# Editing a minibinder against Sphingomonas PhoU

Target, from the phosphate transport system regulatory protein PhoU of Sphingomonas: MTDDPLLLRLGQELDYARRMLDAMGDDLCSDPAVVMRHETALQTVDIAGQMLGHIATVIRSSRREEAVELIGMGDLKARLTRRSLG

Starting minibinder, 91 residues: NELKEKIEKELSDLRRQFRGAQIRMVRFIQEVGGGDDPDDIEKYNKLKSTRDEIREKIKIAKKILDLLDDREDTSDPEYIKEIEELLKLLA

Computed backbone of the complex, before any changes:
């Protein structure tokens, strides 16, 4: 884990945002009518929350390139390891 | 605390898994509708069982987090044993 206080605090804020998305997703998903009408939006909430959690882990790491290799989300991992501006 | 952070991450993953299972159940009901076809009933029950298993793991993770927030008894052997038993059920 890094010893940079700002990077640690940024990671905490990203985790806080992830928890807010989890709470919103739970509330919306408890209503079958919302699920029927807004399935794609619910999936987007889940994807965004998962990305925030992975980025928070990377930012807090003392070895960020190694932390990126441990990401299970293939698309996110690929974007974080790409060298060219896309 | 390292264990608390690991359990909070696992809880977030379980909550996402639960929402996915809920979406799959709603989608299945929309595609098949109601009825008494035994094959459809069995498929629905498998989806429900998967969702309910995730719900039980969420309850376990929340209980571990509650125990970890009670720091006054952290050296108590029964406290440690209860956390270890819950970790086994969560795995």
């Amino acid at each position: 884990m890094t010893d940079d206080p700002l990077l640690l605090r940024l990671g905490q804020e990203l985790d806080y945002a992830r928890r807010m998305l989890d709470a919103m997703g739970d509330d919306l998903c408890s209503d079958p009518a919302v699920v029927m009408r807004h399935e794609t939006a619910l999936q987007t909430v889940d994807i965004a929350g998962q990305m925030l959690g992975h980025i928070a882990t990377v930012i807090r790491s003392s070895r960020r390139e190694e932390a990126v290799e441990l990401i299970g989300m293939g698309d996110l991992k690929a974007r974080l390891t790409r060298r060219s501006l896309g | 605390n390292e264990l608390k952070e690991k359990i909070e991450k696992e809880l977030s993953d379980l909550r996402r898994q639960f929402r996915g299972a809920q979406i799959r159940m709603v989608r299945f009901i929309q595609e098949v509708g109601g009825g008494d076809d035994p094959d459809d009933i069995e498929k629905y029950n498998k989806l429900k069982s998967t969702r309910d298993e995730i719900r039980e793991k969420i309850k376990i993770a929340k209980k571990i987090l509650d125990l970890l927030d009670d720091r006054e008894d952290t050296s108590d052997p029964e406290y440690i044993k209860e956390i270890e038993e819950l970790l086994k059920l969560l795995a």

The site was a mostly helical PhoU surface, with an acidic cluster (D22, D26, D46) beside a largely nonpolar patch (C29, P32, V35, M36, L42) edged by E39. The binder's first helix lay across both. Every structure and binding outcome here was predicted by a model, not measured.

Edits always refer to binder residues, and each round was compared with the incumbent, the best design up to then.

## Round 1: R16F + R27V

The predicted binding verdict on R16F + R27V: much worse. Binder R16 had rested against target D46 and Q50, while R27 formed a salt bridge with target E39. The variant had no reliable pose. Removing positive charge opposite acidic residues was a plausible cause, though the edits could not be separated.

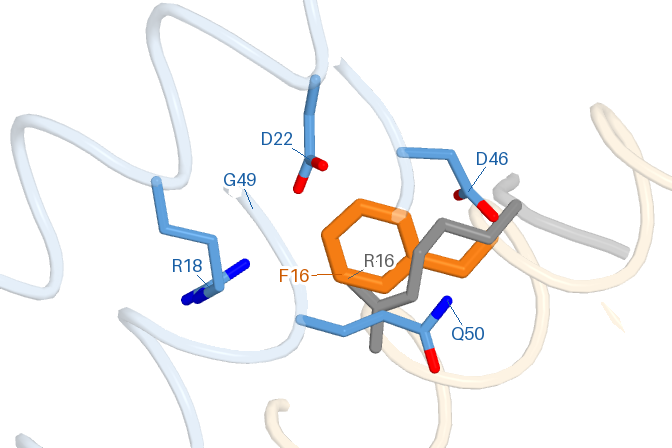
R16F near target D46 and Q50, with the old side chain gray, the new one orange and target residues blue. Dashes in these pictures mark polar contacts in a single prediction; some don't hold up in repeat predictions, and the text doesn't count them.

## Round 2: R15K + Q30L

R15K + Q30L, placed in the incumbent, shifted predicted binding sharply downward. Binder R15 had lain against target D22 and paired with D26, and Q30 had touched target M36. Lysine keeps the charge and leucine seems reasonable beside methionine, so the old contacts did not readily explain why no dependable pose emerged.

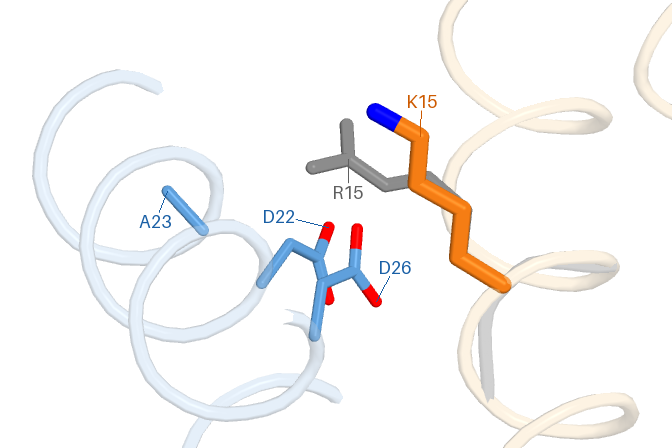
R15K laid onto the earlier pose, near target D22 and D26.

## Round 3: S12D + Q30F

Introduced into the incumbent, S12D + Q30F produced a large predicted loss, with placement uncertain. Binder S12 had hydrogen-bonded to target R18 and D22, and aspartate might repel the latter. Phenylalanine also added bulk where Q30 had met target M36.

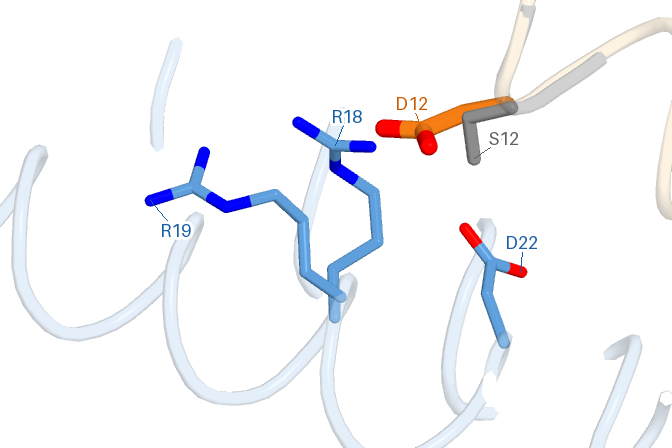
S12D laid onto the earlier pose, near target R18 and D22.

## Round 4: E8R + S12D

With E8R + S12D, expected binding went far down, again without a settled pose. Binder E8 had only grazed target R18 and R19, where arginine would bring like charges together. S12D recurring made it a suspect, but it was never tried alone.

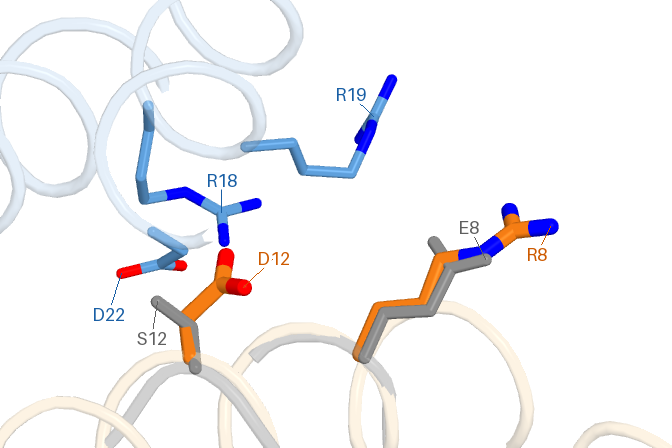
E8R + S12D laid onto the earlier pose, near target R18, R19 and D22.

## Round 5: V26A

The modelled verdict on V26A: worse. Binder V26 had packed against target V35 and M36, whereas alanine reached only V35. A new hydrogen bond from binder K9 to target T57 did not make up the difference. I would infer that the nonpolar patch needed more than a methyl group here.

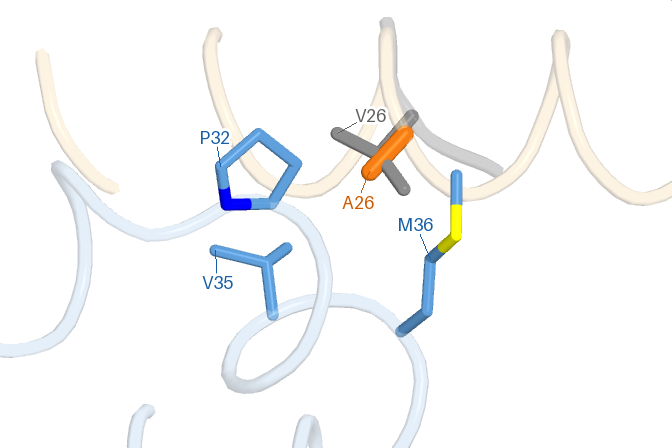
V26A near target P32, V35 and M36.

## Round 6: R16K + E31D

Placing R16K + E31D in the incumbent moved predicted binding steeply down and left no trustworthy pose. Binder E31 had no stable target contact, so suspicion fell on R16. Lysine keeps its charge but lacks the flat guanidinium group, which may have suited target D46 and Q50.

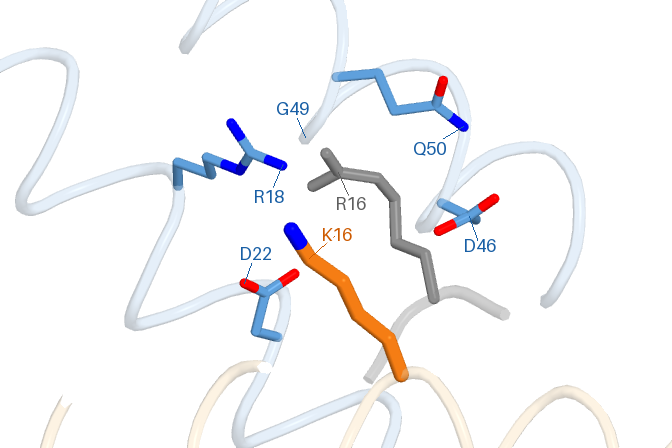
R16K near target D46 and Q50.

## Round 7: R16A

Introduced alone, R16A produced a large loss in computed binding. Alanine removed both the charge and the reach that binder R16 had brought to target D46 and Q50, and the complex became uncertain. This isolated R16 as important, although it had shown no salt bridge.

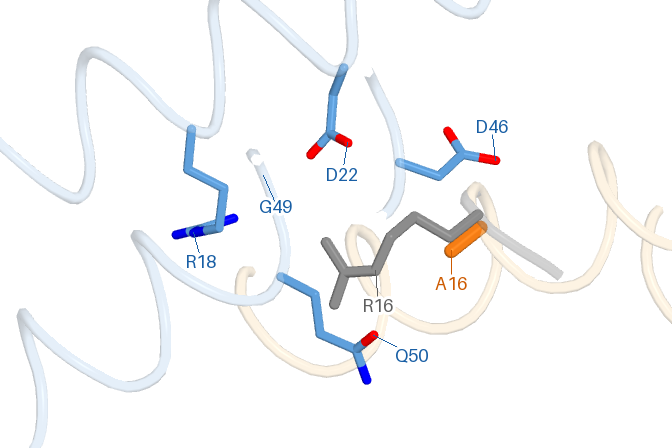
R16A laid onto the earlier pose, near target D46 and Q50.

## Round 8: R15S + R19I

When R15S + R19I went in, predicted binding dropped heavily, with no convincing pose. Binder R19 had formed salt bridges with target D22, D26 and D46, hydrogen-bonded to the D22 backbone, and touched G25 and C29. With binder R15 also gone, the acidic cluster presumably lacked its main partners.

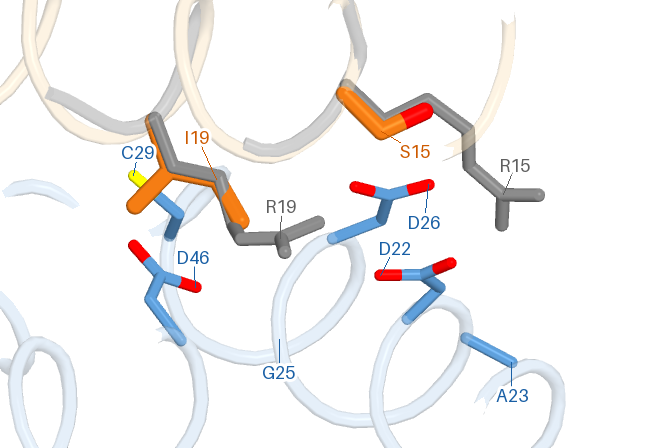
R15S + R19I laid onto the earlier pose, near target D22, D26 and D46.

## Round 9: R16E

The computed verdict on R16E: much worse. No firm pose remained. Glutamate put negative charge where binder R16 had met target D46 and Q50. Repulsion could have contributed, but alanine had fared badly too, so losing arginine probably mattered in itself.

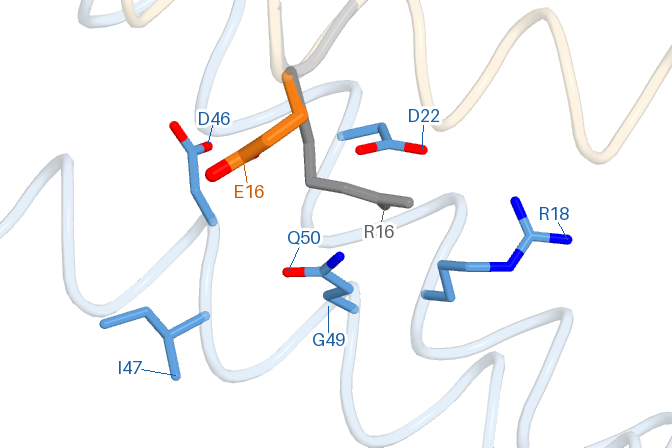
R16E laid onto the earlier pose, near target D46 and Q50.

## Round 10: K9N

K9N, placed in the incumbent, shifted predicted binding favorably. Binder K9 had no lasting contact, whereas asparagine hydrogen-bonded to target R18, and binder S12 gave up its own bond to that residue. A neutral amide plausibly suited the arginine better than another positive charge. K9N was carried forward.

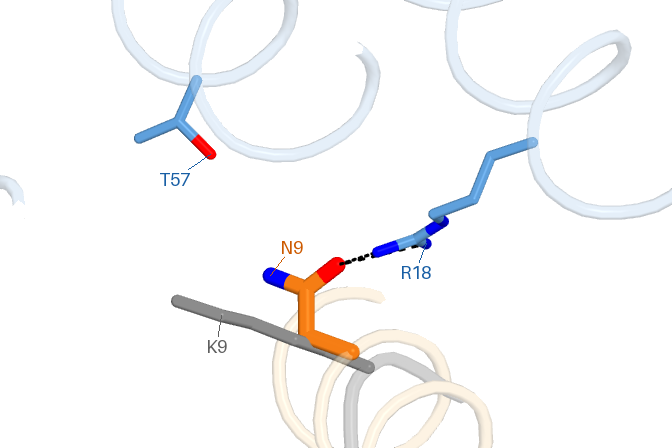
K9N near target R18 and T57.

## Round 11: V26Y + R27K

Introduced together, V26Y + R27K produced a gain in predicted binding. In the incumbent, binder V26 had touched target P32, V35 and M36, and tyrosine kept P32 and V35. K27 preserved the salt bridge to target E39 and took over packing on M36. Binder E5 also no longer sat close to the like-charged target D15.

The pair may have covered the nonpolar patch better, though neither edit could claim the credit alone. Both joined the incumbent.

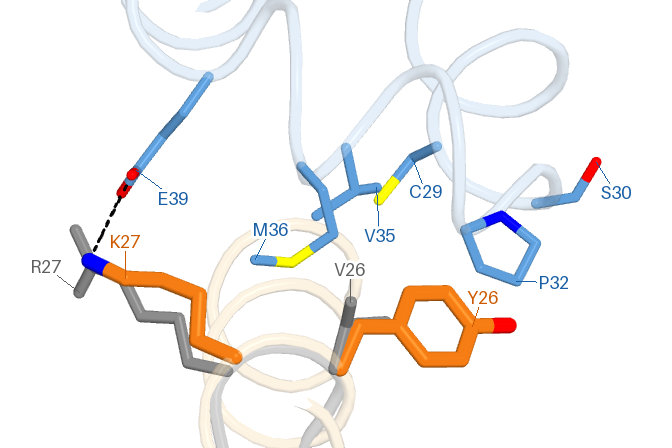
V26Y + R27K near target P32, V35, M36 and E39.

## Round 12: E8H + R19S

With E8H + R19S, modelled binding fell a long way and the pose became unreliable. Binder E8 had merely brushed target R18 and R19. The likelier cause was serine, too short and uncharged to replace binder R19's salt bridges with target D22, D26 and D46.

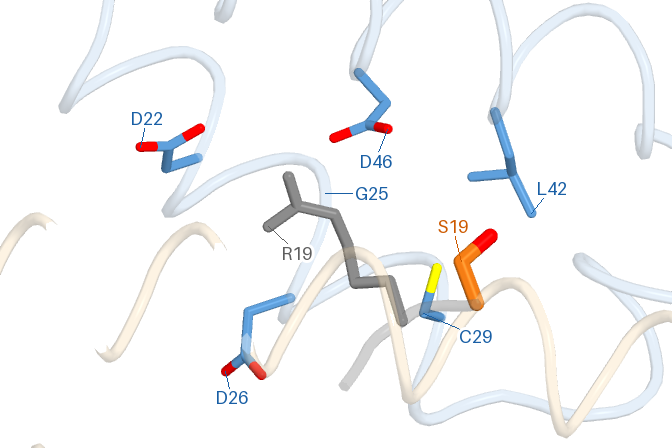
R19S near target D22, D26 and D46.

## Round 13: E5L + R55D

The predicted verdict on E5L + R55D: improved. Binder E5 had packed against target R60 and formed a salt bridge with it, and leucine kept only the packing. Position 55, on the binder's second helix, had no steady contact before or after. Leucine might suit the arginine's aliphatic stem, but the contacts did not really explain the gain. Both edits were kept.

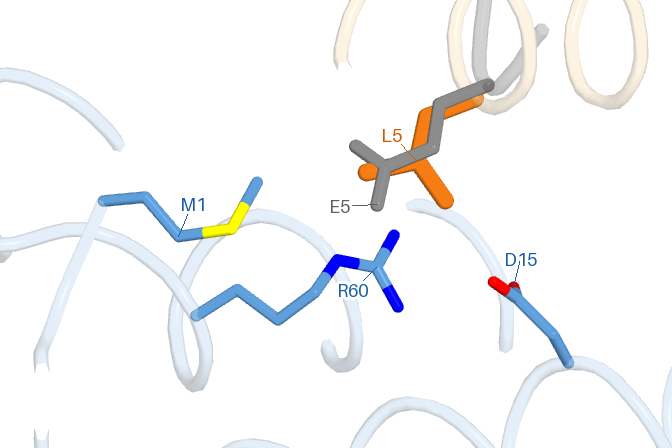
E5L near target M1, D15 and R60.

## Round 14: R16F + K27L

R16F + K27L, placed in the incumbent, shifted expected binding strongly for the worse. Binder F16 still lay against target D46 and Q50, suggesting that contact alone could not replace arginine. L27 touched target E39 but lost the salt bridge and the M36 packing. Binder L5 also left target R60.

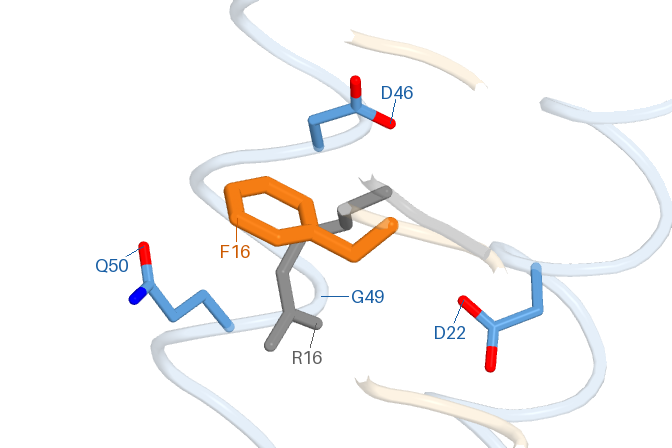
R16F near target D46 and Q50.

## Round 15: E8L + R15K

Introducing E8L + R15K produced a large predicted loss. Binder L8 removed a like-charge approach to target D15 and only grazed target R19. K15 kept the salt bridge to target D26 but lost D22. Further along, binder I23 stopped packing on target C29, and K27 on E39. Both R15K variants fared badly, hinting at a preference for arginine without isolating it.

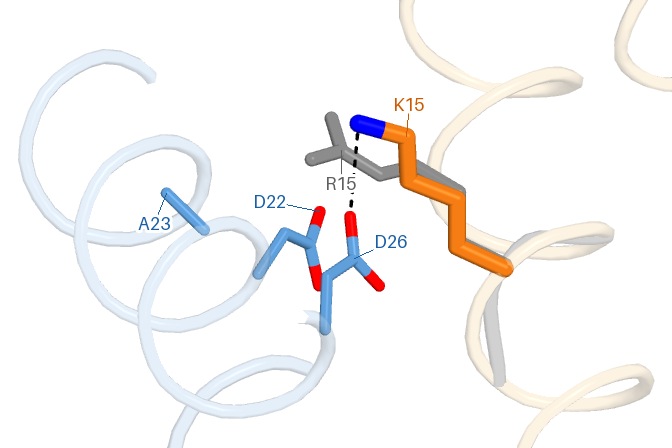
R15K near target D22 and D26.

## Round 16: I23V + Q30E

With I23V + Q30E, predicted binding stayed about where it was. Binder I23 had touched target C29, V35, E39 and L42, while the smaller valine kept just V35 and E39. E30 met target M36 as glutamine had. Both positions seemed to have some slack, and the incumbent stayed.

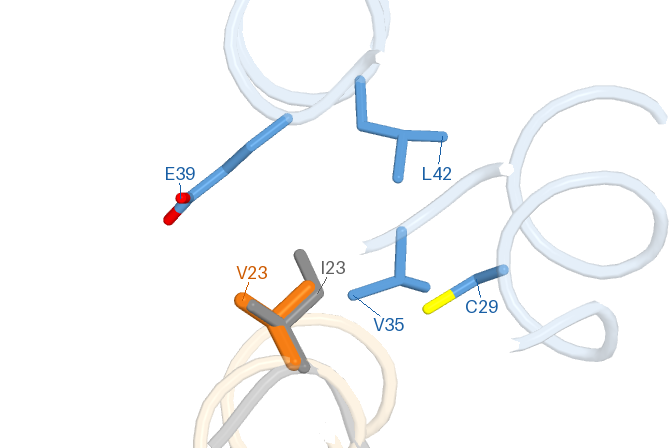
I23V near target C29, V35, E39 and L42.

## Round 17: N9H + I23L

The modelled verdict on N9H + I23L: worse. Binder H9 traded the hydrogen bond to target R18 for one to D15, and packed against D15 and G53. L23 lost target C29 and L42. Binder R16 gained a salt bridge to target D22, and Y26 reached M36, without rescuing the design. Valine had shed the same contacts at 23 harmlessly, so I would tentatively suspect N9H.

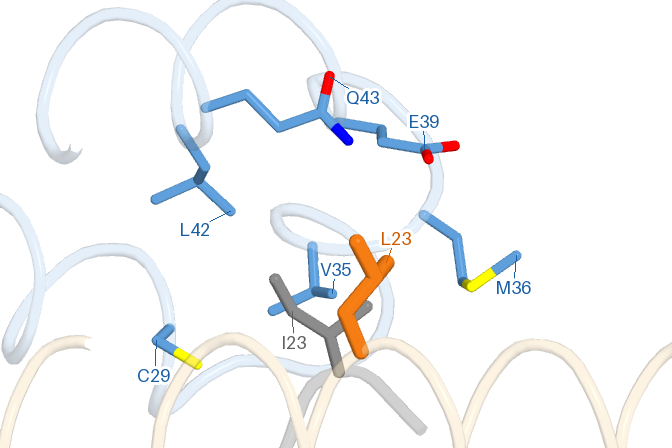
I23L near target C29, V35, E39 and L42.

## Round 18: S12N + R19Y

Placed in the incumbent, S12N + R19Y shifted predicted binding far downward, and the binder adopted a different pose. Position 12 moved from target R18 and D22 to hydrogen bonds with Q50 and the D46 backbone. Y19 hydrogen-bonded to target D46 and packed along C29, V35, E39, L42 and Q43. That packing apparently could not replace the arginine's salt bridges, which may have held the helix in register.

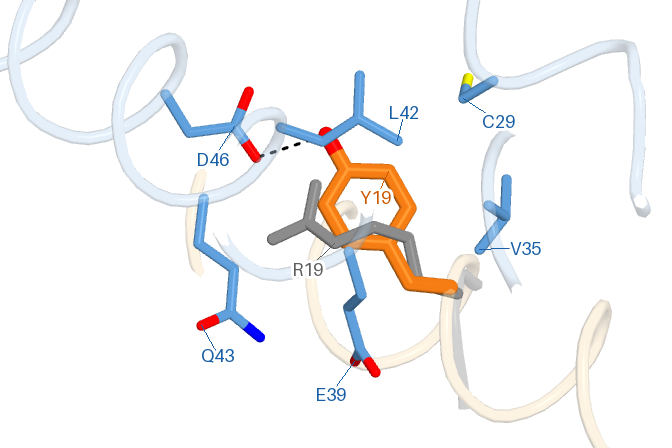
R19Y, with the old binder laid onto the new pose, near target V35, L42 and D46.

## Round 19: I23N + K27H

Introduced into the incumbent, I23N + K27H produced essentially no change in predicted binding. Binder N23 kept target V35, lost C29 and L42, and hydrogen-bonded to E39. H27 stayed against target M36 and replaced the E39 salt bridge with a hydrogen bond. Polar partners for E39 may have offset the losses. The incumbent was retained.

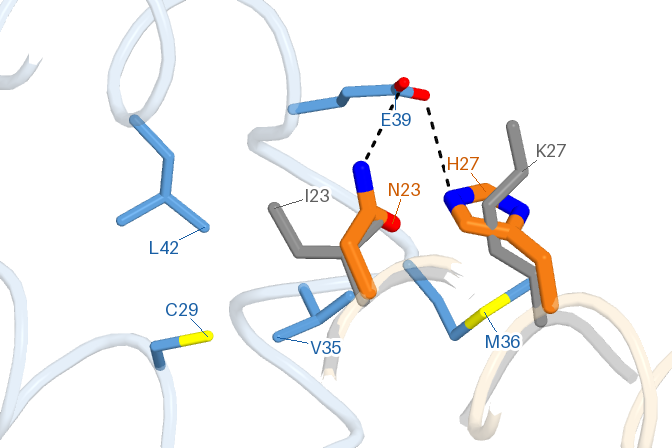
I23N + K27H near target V35, M36 and E39.

## What this target wants

The best design came from round 13 and carried E5L + K9N + V26Y + R27K + R55D. Its predicted binding was far better than the start's, with a confidently modelled interface.

Final sequence: NELKLKIENELSDLRRQFRGAQIRMYKFIQEVGGGDDPDDIEKYNKLKSTRDEIDEKIKIAKKILDLLDDREDTSDPEYIKEIEELLKLLA

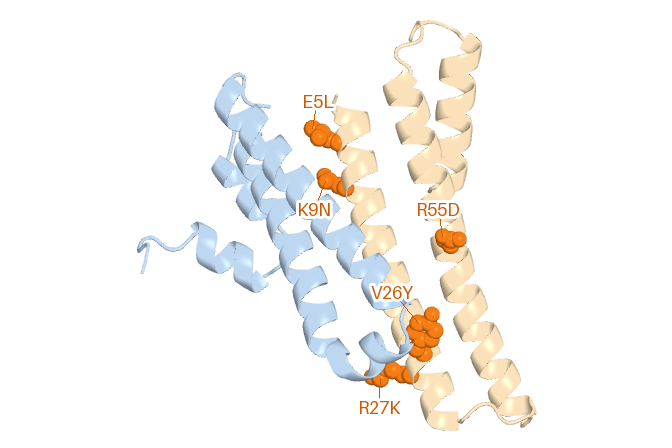
The whole final complex, target pale blue and binder pale orange, with changed side chains as orange spheres.

The predictions favored arginines at binder positions 15, 16 and 19, facing target D22, D26, D46 and Q50. The evidence was cleanest for R16, since the others were only changed in pairs. Nearby, they favored asparagine at binder 9 for target R18, and retaining the small, polar S12 beside target D22.

At the nonpolar patch, they favored a substantial side chain at binder 26, with tyrosine in the best design, and a residue at 27 able to pair with or hydrogen-bond to target E39. Binder 23 tolerated valine or asparagine and 30 tolerated glutamate, each within a paired edit. Leucine at binder 5, against target R60, helped only as far as its pairing with R55D could show.

The changes to avoid, by these predictions, were replacing the central arginines, even with lysine, and trimming position 26 to alanine. Aspartate at 12 and nonpolar residues at 27 also appeared only in much poorer designs, though always alongside another edit.